# A nanobody against a RelE/ParE family toxin

The surface this nanobody covers has a helical face with exposed hydrophobic side chains and, beside it, a stretch of strand and loop rich in lysine and arginine. It belongs to a bacterial type II toxin-antitoxin system toxin of the RelE/ParE family.

Target sequence: MSFKVRFSKPFKRSLRHLVQKYRQVQSDLESAIEVLLFYPDLGKVIPNTSGVRKLRVASSNMAKGKRGGFRLLYLVDKEKCCIALLFVYAKSEKKDISRKELESIIEEALRE

Starting nanobody: QVQLVETGGGLVQPGGSLRLSCAASGFTVGLPFMGWARQVPGKGLEWVSYIRYDGDKYYQDSVKGRFTISRDNAKSTVYLQMNSLKPEDTAVYYCATAYDDPDEDEIGLSWGQGTQVTVSS

The predicted pose of the binder on its target:
Amino acid sequence: MSFKVRFSKPFKRSLRHLVQKYRQVQSDLESAIEVLLFYPDLGKVIPNTSGVRKLRVASSNMAKGKRGGFRLLYLVDKEKCCIALLFVYAKSEKKDISRKELESIIEEALRE
Amino acid sequence: QVQLVETGGGLVQPGGSLRLSCAASGFTVGLPFMGWARQVPGKGLEWVSYIRYDGDKYYQDSVKGRFTISRDNAKSTVYLQMNSLKPEDTAVYYCATAYDDPDEDEIGLSWGQGTQVTVSS
Repeated sequence: MSFKVRFSKPFKRSLRHLVQKYRQVQSDLESAIEVLLFYPDLGKVIPNTSGVRKLRVASSNMAKGKRGGFRLLYLVDKEKCCIALLFVYAKSEKKDISRKELESIIEEALRE
Repeated sequence: QVQLVETGGGLVQPGGSLRLSCAASGFTVGLPFMGWARQVPGKGLEWVSYIRYDGDKYYQDSVKGRFTISRDNAKSTVYLQMNSLKPEDTAVYYCATAYDDPDEDEIGLSWGQGTQVTVSS
């Protein structure tokens, strides 16, 4: 059984923001998403979030080290074999996502 | 932190073989997967093969039967045996791993610096 990927509205909005600054971000994310389709449980669950996972994605534009790069937030629904992409941000622009921001993102993504 | 060092690239004739190695150092215990991607200059990365800690493996269709991935968990090393090489296999090959960063409480994909493989008469 193979997984499908769903691109939520907050994810699309956050990706559009990053594309303007990081030319390779779509390619970097596509590579990570392919790994998630093979290994959906790869990212760590963010505590107290009903299963939202965070995965660090290295940026091709910052290829010299693992520092920086992007953070991809997603949910796995194993019964429907679906990975819902929730949000993506650059570590250089955002150190971490606040609880309020995350709750808002989740609410928007789940109501689609 | 984890660092990845690829070796084994080079120039080889069509039909030839190469064996790539990638050693991970730093916090390398229990790496969930290790693998190889490749990039032709001016194009995006494409996954070639990866192997999970439990031994489960993936191969891109174009390399099945020609490439074999393996890992030595004690040495935190992944290998790619490439046989029956074709000119279209020419690329920079990057080692990749998932790394558990306890200081950031996150898992991420980490990449090596790449090793050139050129298949040419």

Every structure here, and every gain, loss or tie, is estimated by computation rather than measured. Residues are numbered sequentially along each chain, not by an antibody scheme. Each step makes substitutions in the nanobody and is compared with the parent, the best design so far.

## CDR3 and the basic patch

Q: Nanobody Tyr58 rests on the toxin's Phe38, and Glu106 forms salt bridges with the toxin's Lys54, Arg56 and Arg71. What do Y58V and E106Y do together?

A: The variant scores far below the parent, with no reliable pose, and is dropped. Removing an acid from a basic cluster is a plausible cause, but the lost ring at 58 may also matter.

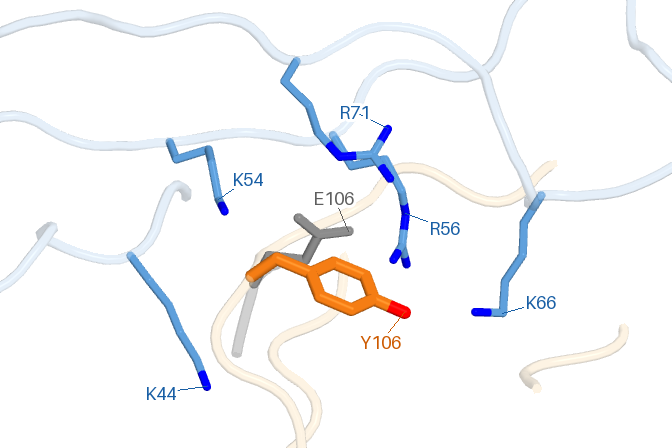
E106Y, laid onto the parent's pose near Lys54, Arg56 and Arg71, with the old side chain gray, the new one orange and target residues blue. Only one of the repeated predictions is pictured each time, with dashes for its possible hydrogen bonds; the text goes by what most predictions agree on, which may be fewer bonds.

Q: Tyr99 in CDR3 only grazes the toxin's Arg56 and Lys66. How does Y99W fare?

A: It scores level with the parent, which stays. Tryptophan still just brushes Arg56, so the larger ring seems to find little to use.

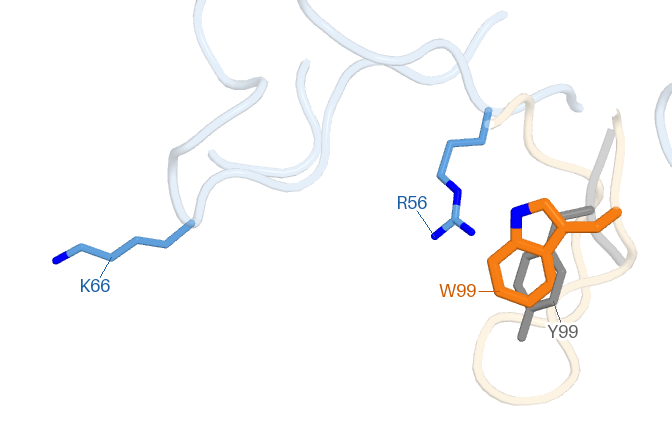
Y99W near the target's Arg56 and Lys66.

Q: Nanobody Glu106 pairs with the toxin's Lys54, Arg56 and Arg71. What happens when E106D shortens it?

A: This scores above the parent and replaces it. Asp106 keeps the bridges to both arginines and lies against Lys54. Nanobody Glu104 gains a bridge to Arg71, and nanobody Arg52 a hydrogen bond to the toxin's Phe38 backbone. The shorter acid may let the loop settle better while keeping its charge.

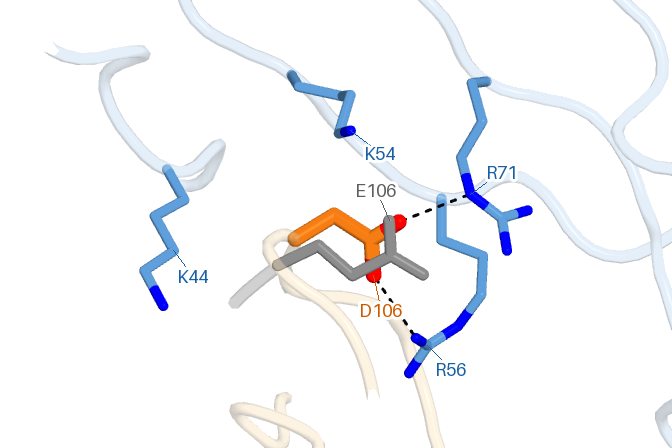
E106D among the target's Lys54, Arg56 and Arg71.

## CDR2 at the helix and CDR3 along the strand

Q: Arg52 in CDR2 lies against the toxin's Phe38 and Tyr39 and hydrogen-bonds to the Phe38 backbone. Where does R52K land?

A: It lands below the parent and is not kept. Lysine touches both rings but loses the hydrogen bond, which may account for the decline in this setting.

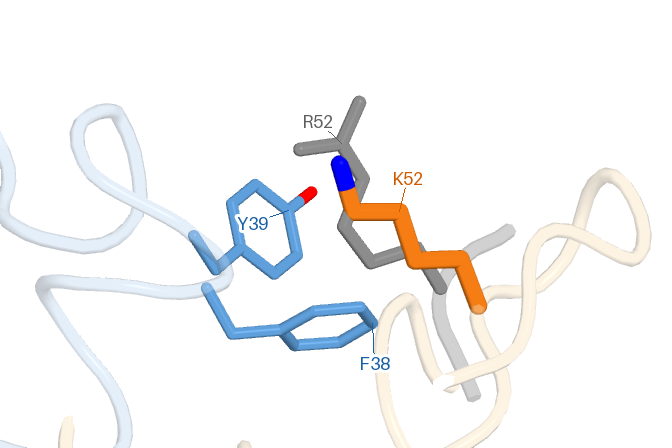
R52K beside the target's Phe38 and Tyr39.

Q: In CDR3, Leu109 skims the toxin's Arg56, and Ser110 has no consistent contact. What comes of L109M with S110P?

A: The pair scores far below the parent and is discarded; the complex cannot be modelled with confidence. The old contacts do not explain this. Proline may distort the loop's backbone, though neither substitution is tested alone.

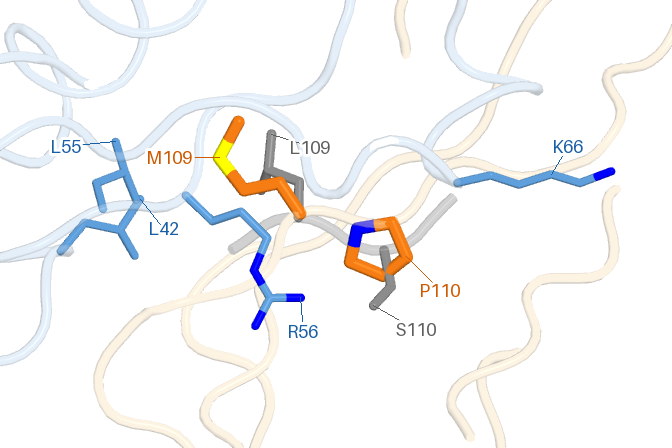
L109M and S110P near the target's Leu42, Leu55 and Arg56.

Q: Nanobody Ile107 sits against the toxin's Leu42, Gly43 and Lys44, and its backbone hydrogen-bonds to that of the toxin's Arg56. What does I107L do?

A: It scores far below the parent, which stays, and no dependable pose emerges. The two side chains are isomers, so shape probably matters: isoleucine's branch near the backbone favors the extended conformation that suits strand pairing.

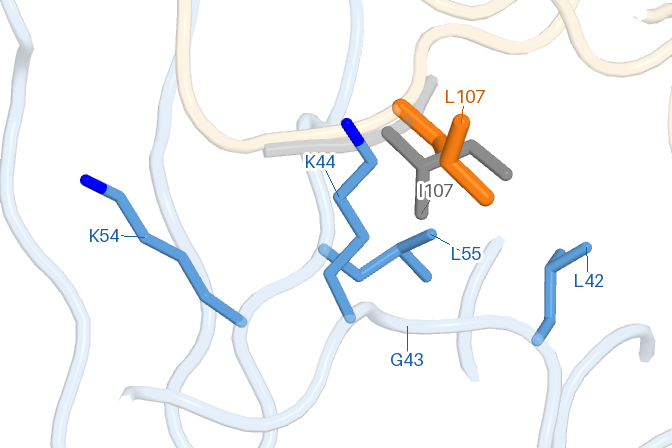
I107L beside the target's Leu42, Gly43 and Lys44.

Q: Nanobody Tyr58 touches the toxin's Phe38 and hydrogen-bonds to its Glu34, while Asp106 bridges to its Arg56 and Arg71. How do Y58R and D106E compare?

A: They score below the parent and are set aside. Arg58 keeps only the Phe38 contact, and Glu106 pairs with Lys54 and Arg71. The extra bonds that nanobody Arg52 and Glu104 gained with Asp106 disappear. This fits the earlier preference for aspartate, although Arg58 could contribute.

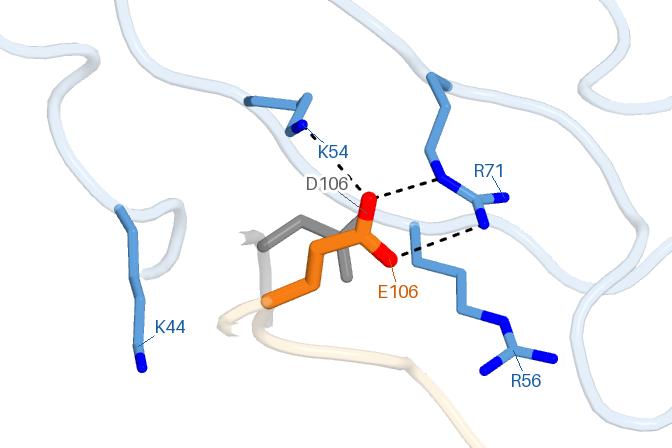
D106E among the target's Lys54, Arg56 and Arg71.

Q: Nanobody Tyr58 contacts the toxin's Glu34 and Phe38, and Gly108 is in slight contact with its Arg56. What about Y58R with G108V?

A: The combination scores above the parent and is carried forward. The pose shifts: Arg58 has no steady contact, Val108 leans on Arg56, and the backbone of nanobody Asp105 hydrogen-bonds to the toxin's Lys54. Valine may add packing and steady the extended loop, but its share cannot be separated from that of Arg58.

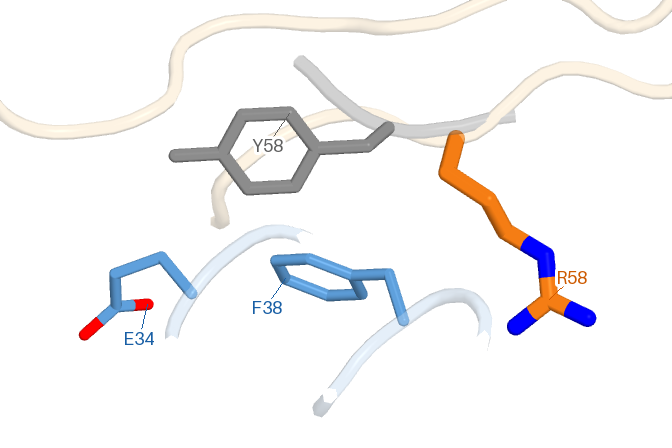
Y58R near the target's Glu34 and Phe38.

## Position 50 and the CDR3 acids

Q: Nanobody Tyr50 lies on the toxin's Phe38 and hydrogen-bonds to its backbone. Asp105 has a salt bridge to the toxin's Lys44 and a backbone bond to its Lys54. What follows from Y50N and D105P?

A: The result scores below the parent, which is retained. Asn50 touches Phe38 without the hydrogen bond, Pro105 merely grazes Lys44, and nanobody Asp106 loses its bridge to Arg71. Losses at either site could be responsible.

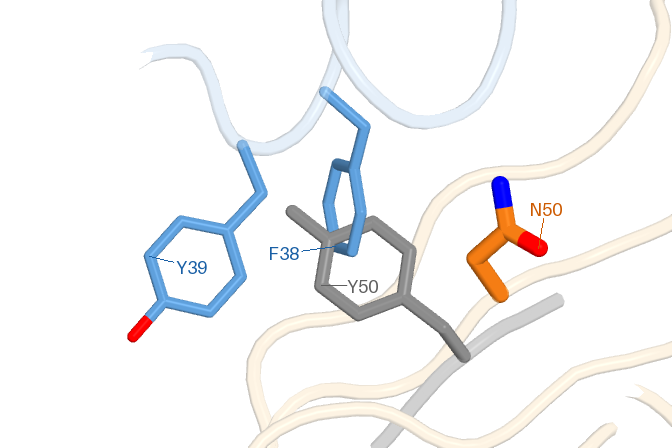
Y50N beside the target's Phe38 and Tyr39.

Q: Nanobody Tyr50 has that bond to the toxin's Phe38, and Glu104 bridges to the toxin's Arg71 and Lys91. How do Y50F and E104W fare?

A: This variant scores below the parent and goes no further. Phe50 contacts the toxin's Glu34, Val35 and Phe38 but lacks the hydroxyl, while Trp104 simply rests on Lys91. The added packing apparently does not repay the lost polar bonds.

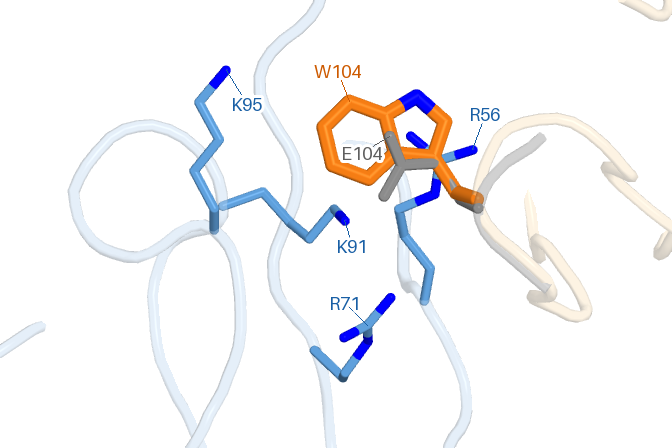
E104W near the target's Arg71 and Lys91.

## The hydrophobic face and its edges

Q: Phe33 in CDR1 touches the toxin's Val35, Tyr39 and Leu42. What is the effect of F33L?

A: It scores above the parent and becomes the new one. Leu33 keeps Val35 and Tyr39 and trades Leu42 for the toxin's Phe38. A smaller, more flexible hydrophobic side chain may fit this patch better than a rigid ring.

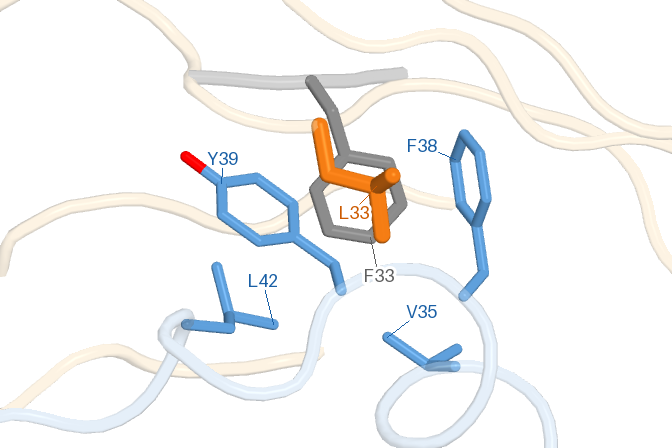
F33L against the target's Val35, Phe38, Tyr39 and Leu42.

Q: Nanobody Leu109 now rests on the toxin's Ala32 and Val35, with backbone bonds to its Arg56 and Ala58. What does L109W bring?

A: It scores below the parent and is not adopted. Tryptophan keeps those contacts, reaches the toxin's Leu55 and hydrogen-bonds to its Ser31, while nanobody Pro32 loses the toxin's Tyr39. The contacts alone hardly explain the decline; the bulk may nudge CDR1 out of place.

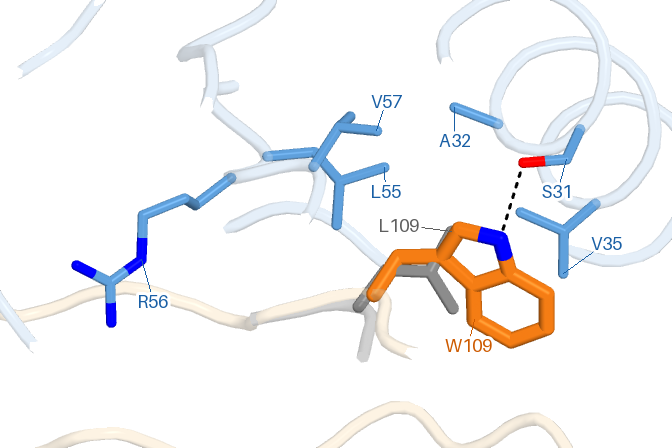
L109W among the target's Ser31, Ala32, Val35 and Leu55.

Q: Nanobody Lys57 brushes the toxin's Phe38, and Ala98 touches its Leu42. Where do K57N and A98S land?

A: Together they score below the parent, which stands. Both contacts persist, though nanobody Trp111 loses the toxin's Val57. A hydroxyl beside Leu42 may be unwelcome, but the cause is unclear.

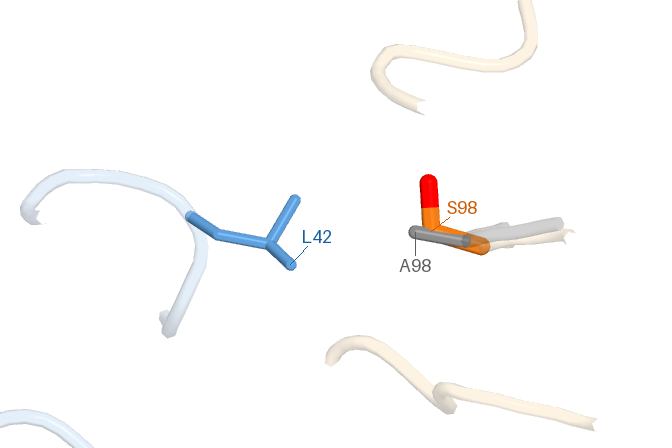
A98S next to the target's Leu42.

## CDR2 and CDR1 around the toxin's Phe38

Q: In the current parent, nanobody Arg52 touches the toxin's Phe38 and Tyr39 and bonds to the Phe38 backbone. What does R52K do here?

A: It roughly ties with the parent, which is kept. Lysine again loses the hydrogen bond, but nanobody Asp56 now reaches Phe38 and nanobody Leu45 gains a backbone bond to the toxin's Ser31. The value of arginine's bond seems to depend on its surroundings.

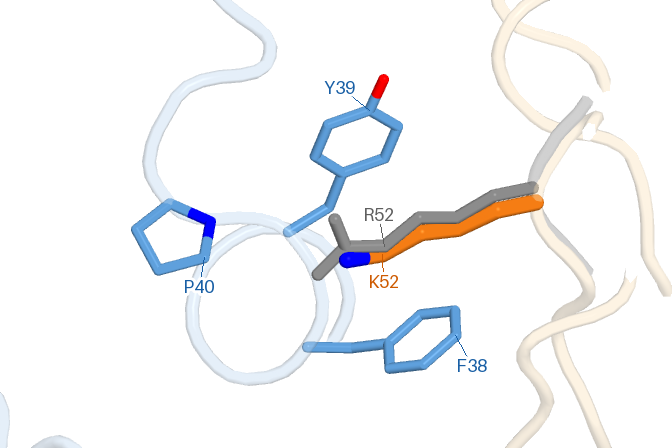
R52K near the target's Phe38, Tyr39 and Pro40.

Q: Nanobody Arg58 lies against the toxin's Phe38 in this parent. What about R58K?

A: The two score about the same, and arginine stays. Lysine makes the same contact, suggesting that either long side chain can serve.

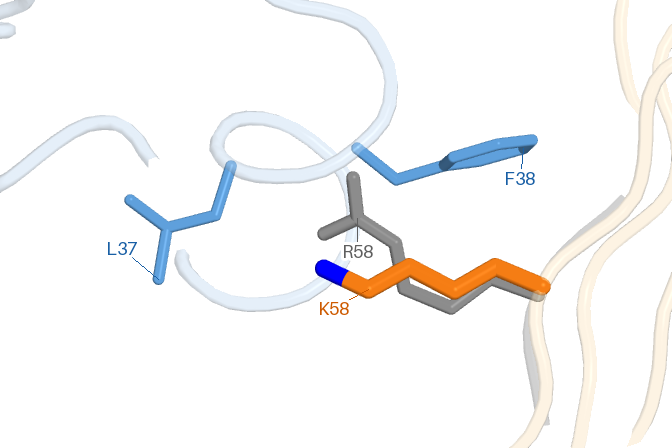
R58K near the target's Leu37 and Phe38.

Q: Nanobody Leu33 touches the toxin's Val35, Phe38 and Tyr39, and Tyr50 touches Val35 and Phe38. How do L33F and Y50K fare?

A: They score far below the parent and are dropped. Phe33 keeps only Val35, Lys50 only Phe38, and nanobody Trp47 loses its hydrogen bond to the toxin's Glu34. Undoing F33L probably costs something, and a charge against this hydrophobic patch may cost more.

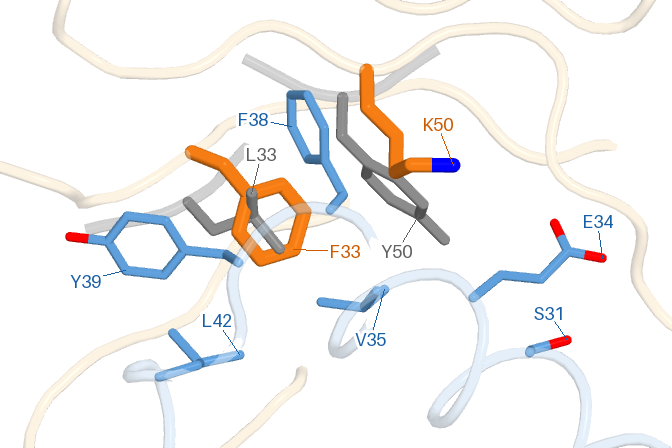
L33F and Y50K near the target's Val35, Phe38 and Tyr39.

Q: Nanobody Tyr50 spans the toxin's Val35 and Phe38. What does Y50V do alone?

A: It scores below the parent, which remains. Valine loses Val35, and nanobody Leu33 and Arg52 both lose their packing against Phe38. The tyrosine ring seems to fill the space and support its neighbors.

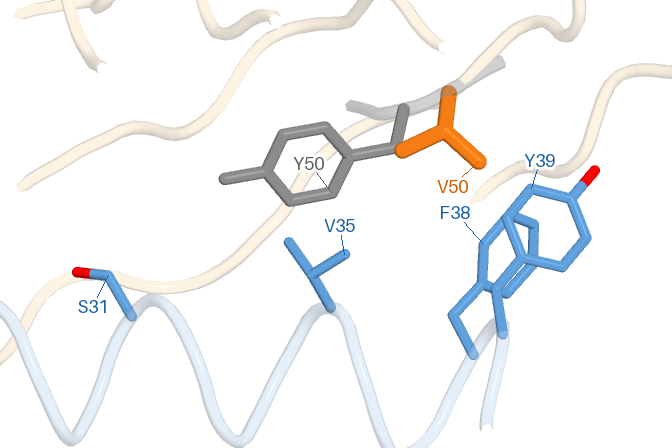
Y50V near the target's Val35 and Phe38.

## The whole interface

The best design carries F33L, Y58R, E106D and G108V. It scores far above the starting nanobody, and its interface is predicted with confidence.

Final nanobody: QVQLVETGGGLVQPGGSLRLSCAASGFTVGLPLMGWARQVPGKGLEWVSYIRYDGDKRYQDSVKGRFTISRDNAKSTVYLQMNSLKPEDTAVYYCATAYDDPDEDDIVLSWGQGTQVTVSS

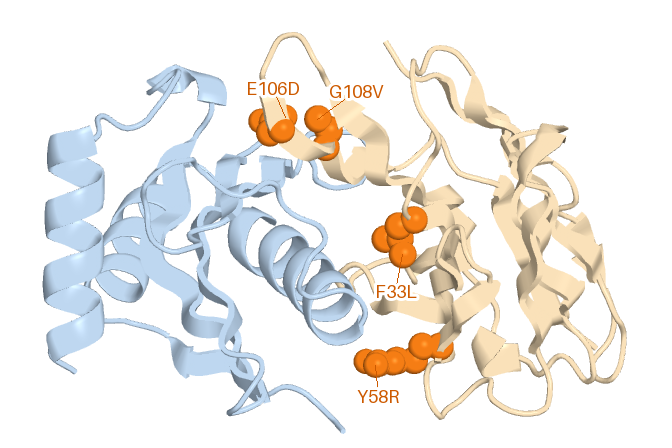
The final complex, with the target pale blue, the nanobody pale orange and the side chains that differ from the start as orange spheres.

Against the toxin's Lys44, Arg56 and Arg71, the predictions favor an acidic CDR3. Asp100, Asp101, Glu104, Asp105 and Asp106 supply the salt bridges, with aspartate preferred to glutamate at 106. The loop then pairs its backbone with the toxin's Arg56 and Ala58, where the models favor Ile107 and Leu109. Val108 lies between them, though it is only tested alongside Arg58.

Over the toxin's Val35, Phe38, Tyr39 and Leu42, the predictions favor well-fitted packing from nanobody Leu33 and Tyr50, flanked by Pro32 and Ala98. Arginine is the safer choice at 52, while arginine and lysine do equally well at 58.

The predictions argue against leucine at 107, tryptophan at 109, phenylalanine at 33 and valine at 50. Less certainly, since these come in pairs, they also discourage other replacements for Tyr50, removing the acids at 104 to 106, and placing proline at 105 or 110.